Side-chain replacements in an antibody against phenol hydroxylase

A loop lysine, met by acidic side chains of the starting antibody, stands out at this site on phenol hydroxylase from Pseudomonadota. Much of the remaining site is hydrophobic.

Target sequence: MMSKEKFLKYVHVTGLQSNKFIEFDFAIGDPLLYVELILPIDQFQVFCAKNKVLFLTPEQVKEVDYDRLKWRYGSPGELEEA

Starting antibody Fv: VH: EVQLQESGPSLVKPSQTLSLTCSVTGDSMTDDVWSWIRKFPGNKLEYMGYIYDDGETAYHPSLKSRISITRDTSKNQYYLQLNSVTTEDTATYYCARYFLDYWGQGTSVTVSS VL: DIVLTQSPATLSVTPGDSVSLSCRASQSVYYNLHWYQQKSHESPRLLIKYVSFRSSGIPSRFSGSGSGTDFTLSINSVETEDFGMYFCQQVSPPVSTFGGGTKLEIK

Backbone model:
């Protein structure tokens, strides 16, 4: 019963290294709150299966990309409080 | 090495339910994700959906109202059920591991009166 | 939905030729693009994962490149066993989609 309330786990592949490694963002619950990870490709596939990951939708990728720009250059046309 | 084999009828009448079985050998289904894919005449591939070893599923939106994927881990098998078939469901059906690195041989299914 | 457009639909070559097969996505798929080969009367076979990583057992004459929306499968010095269909795949939720395929045939 309670297992249906789990946070979803998200993955977004962001890079390839040395013909053997996958760079990716991993998030639980909120795609914007990700950590950057790197794994060998076979271990990445095991990681994805065991965690029941969802790859980001195109809309989610745009949101992550926009937020990443906001952190580096500020939000276009928007003033931040604090 | 993982091996998959589809089984089921090769002919199904319109409005009936298509039922297929995938038998997995050479490794356990646990801790993995298992898929159904079909290839229509004309070489169009469609990823139909997948099932985790705990029974959770994801389906192609166009099939969601009539598809069911289930599994029996004690038999190391998973199943496709497609309700209310039409001639447009005529295809070769494949079972495969989620990342599509292992495929079954495929089974040809014709939907015809 | 993300649409993958493969071109050309058919490519006729002589063994020994080098060829490039194109796959174009309607939206960026970053590196989430894979390539499959399907020979007559066989199941699809994973060739290239994540744009450029050859799957186990795949000959080095196969290579992949690209990013974002434009991807290429290259075959250097086509061999007779290479003739067949080639498909690209992307993995956006809820399930992935495939390109329409390129048929590689003997001239």
């Amino acid at each position: 019963m309670m297992s249906k309330e789990k946070f979803l786990k998200y993955v977004h592949v962001t890079g390839l290294q040395s013909n053997k490694f996958i760079e990716f963002d991993f998030a639980i619950g909120d795609p914007l709150l990700y950590v950057e990870l790197i794994l060998p490709i076979d271990q990445f596939q095991v990681f994805c299966a065991k965690n029941k990951v969802l790859f980001l939708t195109p809309e989610q990728v745009k949101e992550v990309d926009y937020d990443r720009l906001k952190w580096r250059y500020g939000s276009p046309g928007e003033l931040e409080e604090a | 090495e993982v091996q998959l084999q589809e089984s089921g009828p090769s002919l199904v009448k319109p409005s009936q339910t298509l039922s297929l079985t995938c038998s997995v050998t050479g490794d356990s289904m646990t801790d993995d994700v298992w898929s159904w894919i079909r290839k229509f005449p004309g070489n169009k591939l469609e990823y139909m959906g997948y099932i985790y070893d705990d029974g959770e599923t994801a389906y192609h939106p166009s099939l969601k109202s009539r598809i069911s994927i289930t599994r029996d881990t004690s038999k190391n098998q998973y199943y496709l059920q497609l309700n209310s078939v039409t001639t447009e469901d005529t295809a070769t059906y494949y079972c495969a591991r989620y990342f599509l690195d292992y495929w079954g041989q495929g089974t040809s299914v014709t939907v015809s009166s | 939905d993300i649409v993958l457009t493969q071109s050309p639909a058919t490519l006729s070559v002589t063994p020994g030729d080098s060829v490039s097969l194109s796959c174009r996505a309607s939206q960026s798929v970053y590196y989430n693009l894979h390539w499959y080969q399907q020979k007559s009367h066989e199941s699809p076979r994973l060739l290239i994962k994540y744009v450029s990583f050859r799957s186990s057992g795949i000959p080095s004459r196969f290579s992949g490149s690209g990013s974002g929306t434009d991807f290429t499968l290259s075959i250097n010095s086509v061999e007779t066993e290479d003739f067949g269909m080639y498909f690209c795949q992307q993995v956006s939720p809820p399930v992935s989609t495939f390109g329409g395929g390129t048929k590689l045939e003997i001239k």

All structures and binding outcomes here are computed predictions of the interface, untested by experiment. Numbering is sequential along each chain. Binder residues are marked heavy-chain or light-chain, and unmarked residues are the target's. Each mutant is made from and compared with the reference, the best design so far.

Is predicted binding gained or reduced with light-chain Y50L and F53D? The tyrosine touches target I22, I41 and F44, while the phenylalanine covers L16, N19 through I22, and I41.

Result: Greatly reduced, with no reliable bound structure. Removing both rings and bringing a charge to hydrophobic surface probably spoils the fit, though the effects cannot be separated.

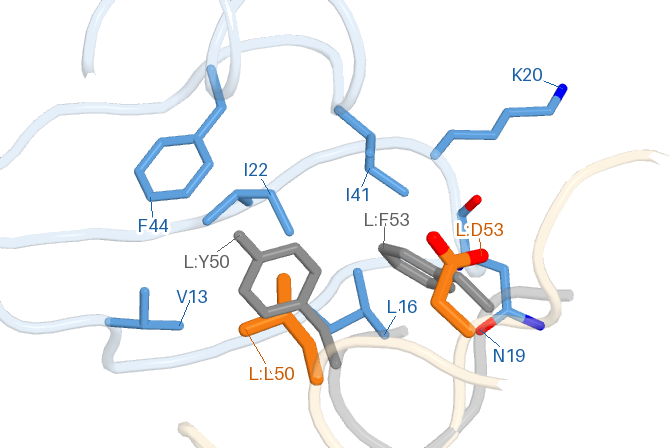
Light-chain Y50L and F53D near target L16, I22, I41 and F44, with old side chains gray, new ones orange and target residues blue. Dashes in these pictures mark polar contacts in a single prediction; the text follows the consensus of the predictions, so the two can differ.

Are heavy-chain Y50H and Y98L with light-chain Y50K likely to make the binder stickier? Heavy-chain Y50 has no lasting contact, heavy-chain Y98 grazes F55, and light-chain Y50 meets I22, I41 and F44.

Result: No, it is predicted to be far less sticky. Its placement is uncertain, and burying lysine among nonpolar residues is one plausible cause.

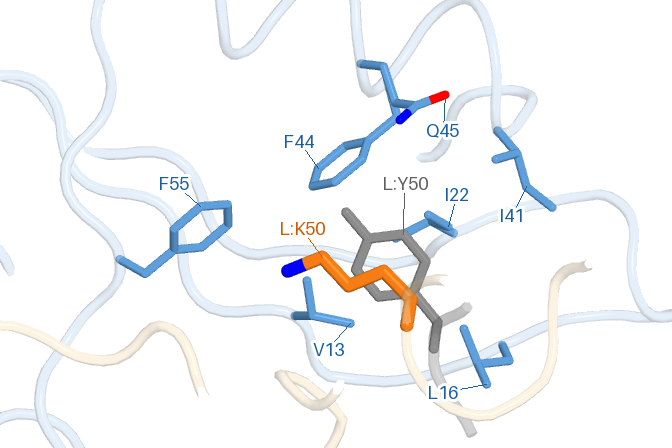
Light-chain Y50K near target I22, I41 and F44.

Does light-chain Y50D alone, replacing the ring against I22, I41 and F44, reduce predicted binding?

Result: Yes, sharply, and no dependable complex emerges. This single replacement suggests that the hydrophobic patch needs more than a short, charged side chain can offer.

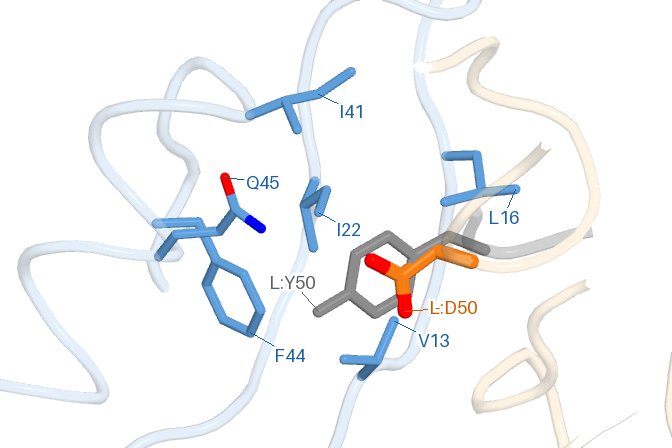
Light-chain Y50D near target I22, I41 and F44.

Would modelled binding be better or worse after light-chain Y50K, S52Q and F53T? The rings share target I22 and I41, and the serine brushes L16 and N19.

Result: Much worse, without a clear binding orientation. Polar side chains presumably substitute poorly for the broad aromatic faces.

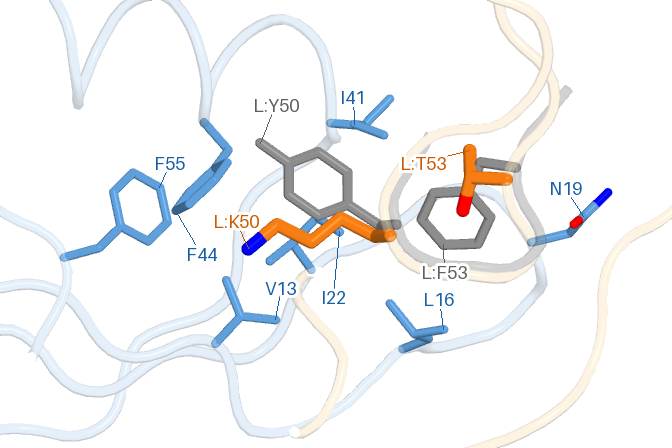
Light-chain Y50K and F53T, overlaid on the reference pose, near target L16, I22, I41 and F44.

Is predicted binding gained or reduced with heavy-chain V33L plus light-chain Y31F and F53L? The valine touches A49, the tyrosine lies along V13 through L16, and the phenylalanine covers the patch around L16 and I41.

Result: Reduced. The mutant cannot be placed reliably, so contacts do not reveal which of these mild replacements is responsible.

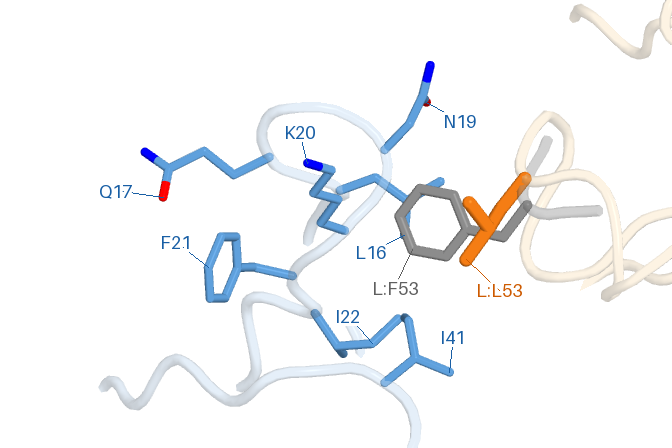
Light-chain F53L near target L16, N19, I22 and I41.

Are heavy-chain Y98W and light-chain S92L likely to make the binder stickier? The tyrosine only skims F55, as the serine does L56 and P58.

Result: Yes, it is predicted to be stickier, and this becomes the reference. The tryptophan rests against C48, A49, V53 and F55, and the leucine against P58. Target K52 trades its salt bridges with heavy-chain D54 and E56 for one with heavy-chain D53, while heavy-chain Y52 hydrogen-bonds to the V53 backbone. Either larger side chain, or both, may help by filling loosely packed space.

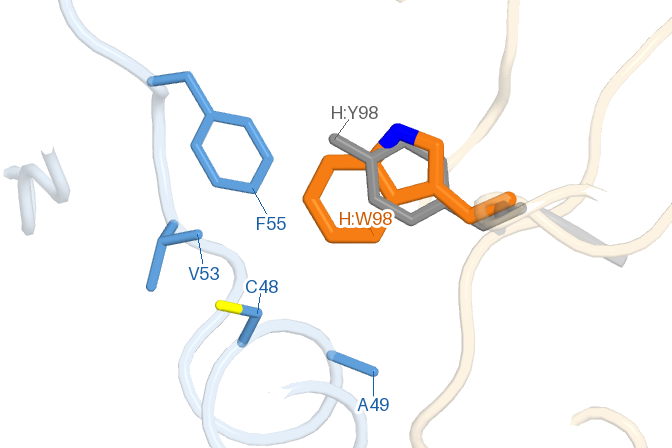
Heavy-chain Y98W near target C48, A49, V53 and F55.

Do heavy-chain D32N and light-chain F53M reduce predicted binding? The aspartate hardly reaches A49, and the phenylalanine spans L16, N19 through I22, and I41.

Result: Yes, greatly. Both new residues keep the same neighbors, although light-chain K49 loses a hydrogen bond to Q45 and several salt bridges change. Flexible methionine may fill the space less snugly than a flat ring, but the contacts leave the cause unclear.

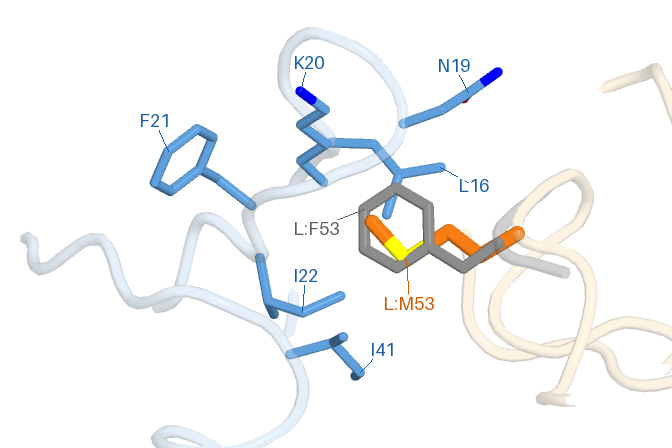
Light-chain F53M near target L16, F21, I22 and I41.

Would modelled binding be better or worse after light-chain V91T? The valine has no persistent contact with the target.

Result: Better, and the replacement is carried forward. Threonine makes no lasting contact either, while light-chain Y31 settles against V13 and light-chain F53 loses I22. The benefit may be indirect, perhaps through loop shape.

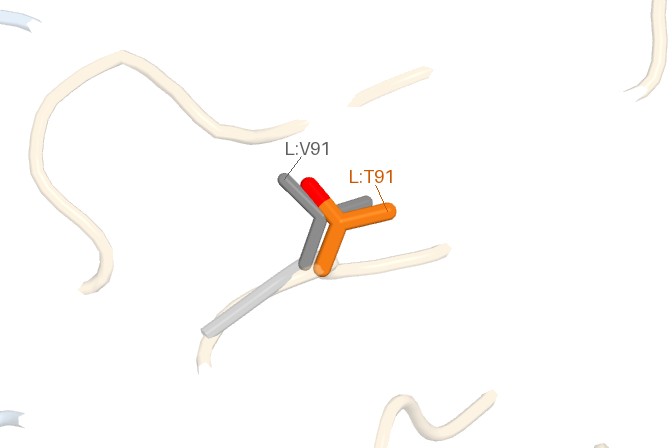
Light-chain V91T, with no target residue close enough to draw.

Is predicted binding gained or reduced with heavy-chain D53T and light-chain Y31Q? The aspartate pairs with K52, and the tyrosine lines V13 through L16.

Result: Reduced. Threonine touches A49, and glutamine only grazes V13 through G15. Since heavy-chain D54 and E56 take over K52, the uncovered strand seems the likelier cost.

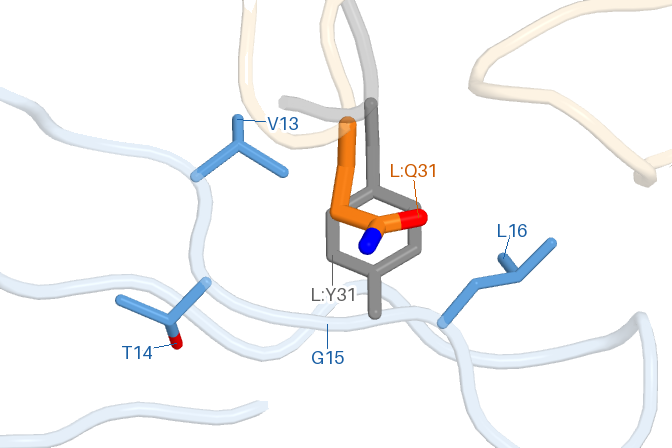
Light-chain Y31Q beside target V13 through L16.

Are heavy-chain Y52V and D54E with light-chain Y31I likely to make the binder stickier? Both heavy-chain residues touch K52, the tyrosine also bonding to the V53 backbone, and light-chain Y31 follows V13 through L16.

Result: No, it is expected to be far less sticky, with no trustworthy pose. Short, branched side chains may lack the reach of the tyrosines.

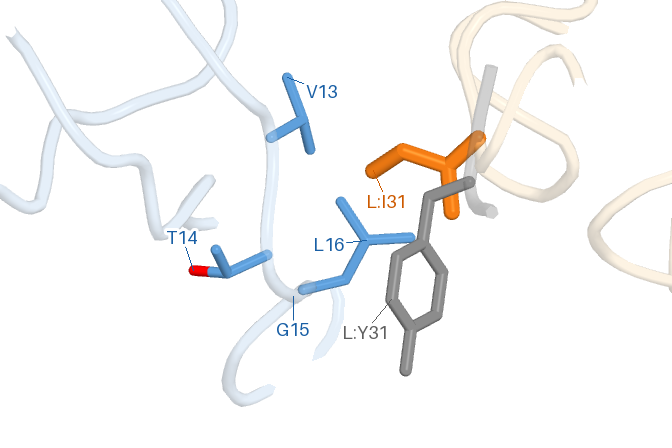
Light-chain Y31I beside target V13 through L16.

Do heavy-chain D53L and F99I with light-chain F53I reduce predicted binding? The aspartate pairs with K52, heavy-chain F99 meets Q45, C48 and F55, and light-chain F53 covers L16, N19 through F21, and I41.

Result: Yes, severely. Leucine touches A49, heavy-chain I99 keeps only Q45, and light-chain I53 reaches N19, I22 and I41. Lost aromatic coverage and the missing salt bridge could both contribute.

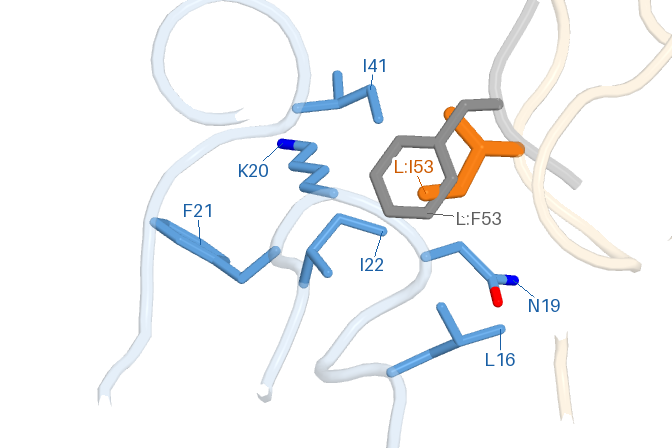
Light-chain F53I near target L16, N19, I22 and I41.

Would modelled binding be better or worse after heavy-chain D53S plus light-chain F53Y and L92I? The old residues meet K52, the patch around L16, and P58, respectively.

Result: Much worse. Serine gives up the salt bridge, tyrosine loses F21, and isoleucine touches T57 and P58. The added hydroxyl may fit the patch poorly, though it is not tested alone.

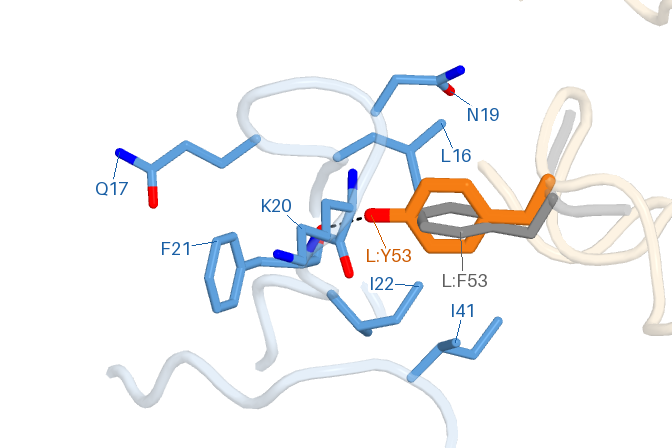
Light-chain F53Y near target L16, N19, F21 and I41.

Is predicted binding gained or reduced with heavy-chain F99T and light-chain Y50S? The phenylalanine contacts Q45, C48 and F55, and the tyrosine V13, I22, I41 and F44.

Result: Greatly reduced, leaving the bound arrangement uncertain. Small polar residues probably leave gaps against the target's helix.

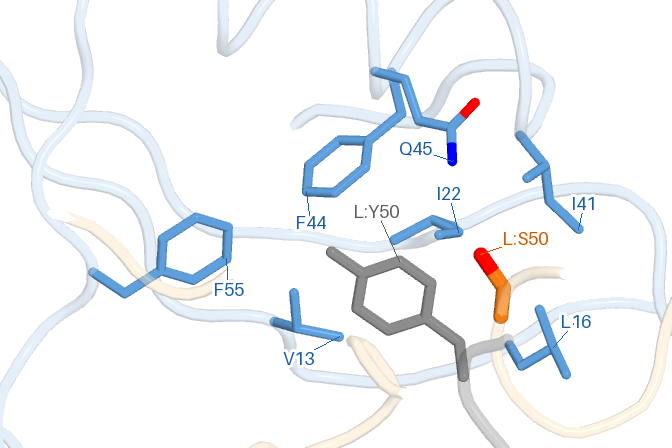
Light-chain Y50S near target V13, I22, I41 and F44.

Are light-chain Y30F, Y31S and L92T likely to make the binder stickier? The first tyrosine touches H12 and V61, the second V13 through L16, and the leucine P58.

Result: No, it is predicted to be far less sticky. Phenylalanine keeps those neighbors and adds P58, but serine merely brushes V13 and threonine has no stable contact. The two smaller side chains are the likelier causes.

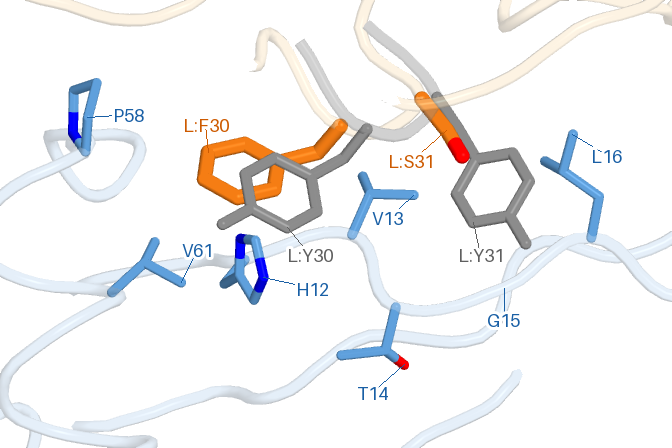
Light-chain Y30F and Y31S near target H12 through L16, P58 and V61.

Does heavy-chain D31S reduce predicted binding? The aspartate lies against target K50.

Result: Yes, it does. Serine just grazes A49, and K52 switches from heavy-chain D53 to heavy-chain D54. Negative charge near these target lysines may be useful.

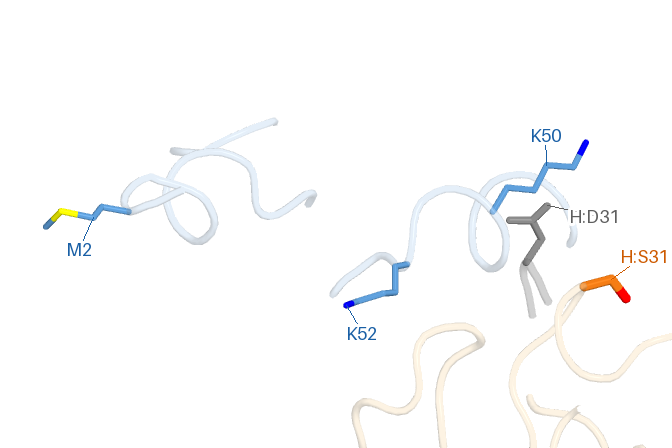
Heavy-chain D31S near target M2, K50 and K52.

Would modelled binding be better or worse after heavy-chain D31G plus light-chain Y30T and Y31K? The aspartate meets K50, the first tyrosine H12 and V61, and the second V13 through L16.

Result: Worse. Glycine skims A49, threonine retains H12, and lysine scarcely reaches T14 and G15. Losing the acid and the ring along the strand plausibly accounts for the decline.

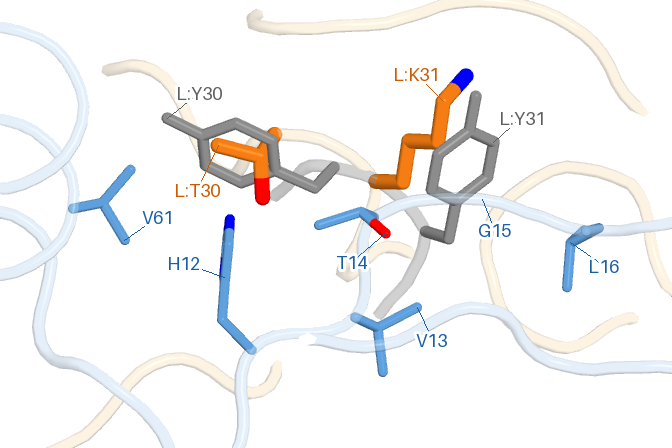
Light-chain Y30T and Y31K near target H12 through L16 and V61.

Is predicted binding gained or reduced with heavy-chain D31S and W98F plus light-chain P93Q? The aspartate touches K50, the tryptophan C48, A49, V53 and F55, and the proline F55 through T57.

Result: Reduced. Serine brushes K50, phenylalanine keeps only A49, and glutamine finds no steady partner. Thinner packing may matter, but the serine replacement is already unfavorable alone.

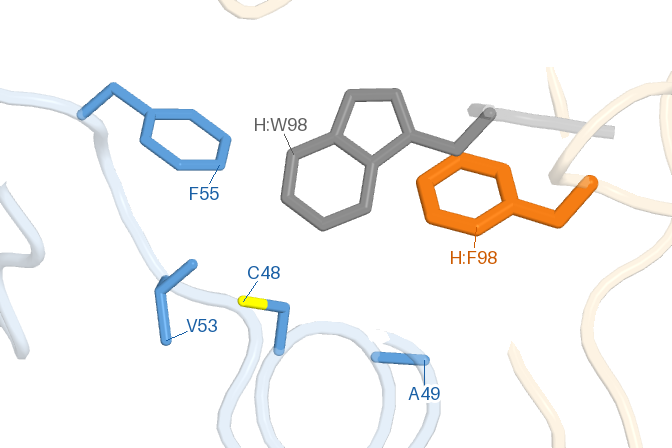
Heavy-chain W98F near target C48, A49, V53 and F55.

Are heavy-chain V33P and F99Y with light-chain Y30S likely to make the binder stickier? The valine now only grazes A49, the phenylalanine meets Q45, C48 and F55, and the tyrosine H12 and V61.

Result: Yes, it is predicted to be stickier, and all three are kept. Proline sits against A49 and the new tyrosine against Q45 and A49, while serine lightly touches H12 and V13. K52 returns to heavy-chain D54 and E56. A closer fit around A49 may outweigh the lost contacts, but no replacement can be credited alone.

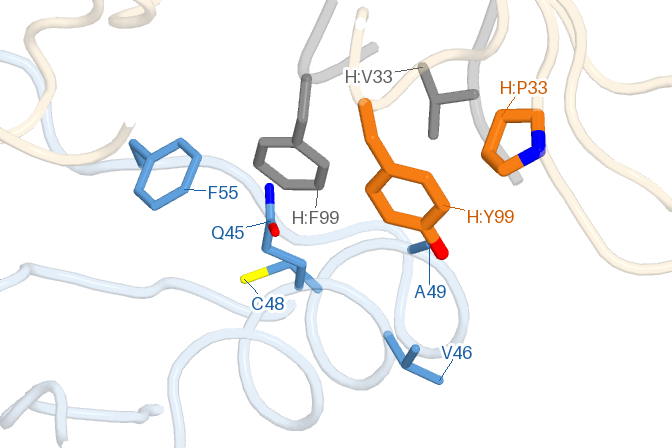
Heavy-chain V33P and F99Y near target Q45, C48, A49 and F55.

This mutant is the best overall, with a confidently modelled interface and far better predicted binding than the start. It carries heavy-chain V33P, Y98W and F99Y and light-chain Y30S, V91T and S92L.

Final sequence: VH: EVQLQESGPSLVKPSQTLSLTCSVTGDSMTDDPWSWIRKFPGNKLEYMGYIYDDGETAYHPSLKSRISITRDTSKNQYYLQLNSVTTEDTATYYCARWYLDYWGQGTSVTVSS VL: DIVLTQSPATLSVTPGDSVSLSCRASQSVSYNLHWYQQKSHESPRLLIKYVSFRSSGIPSRFSGSGSGTDFTLSINSVETEDFGMYFCQQTLPPVSTFGGGTKLEIK

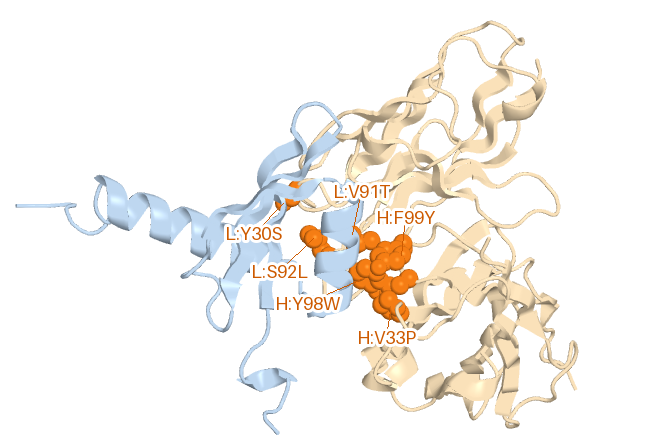
The final complex, with the target pale blue, the binder pale orange and side chains that differ from the start as orange spheres.

The predictions favor an aromatic core: light-chain Y31 along V13 through L16, light-chain Y50 against I22, I41 and F44, and light-chain F53 over L16 and its neighbors. Around it, they favor heavy-chain P33, W98 and Y99 together near A49, light-chain L92 and P93 along F55 through P58, and light-chain T91 behind the contact surface. Acidic heavy-chain residues suit K50 and K52, although the exact pairing varies. Light-chain Y30 can be given up in the right combination. What the predictions argue against is shrinking the core rings or replacing them with charged residues, and even close substitutes for those rings appear only in mutants that fare worse.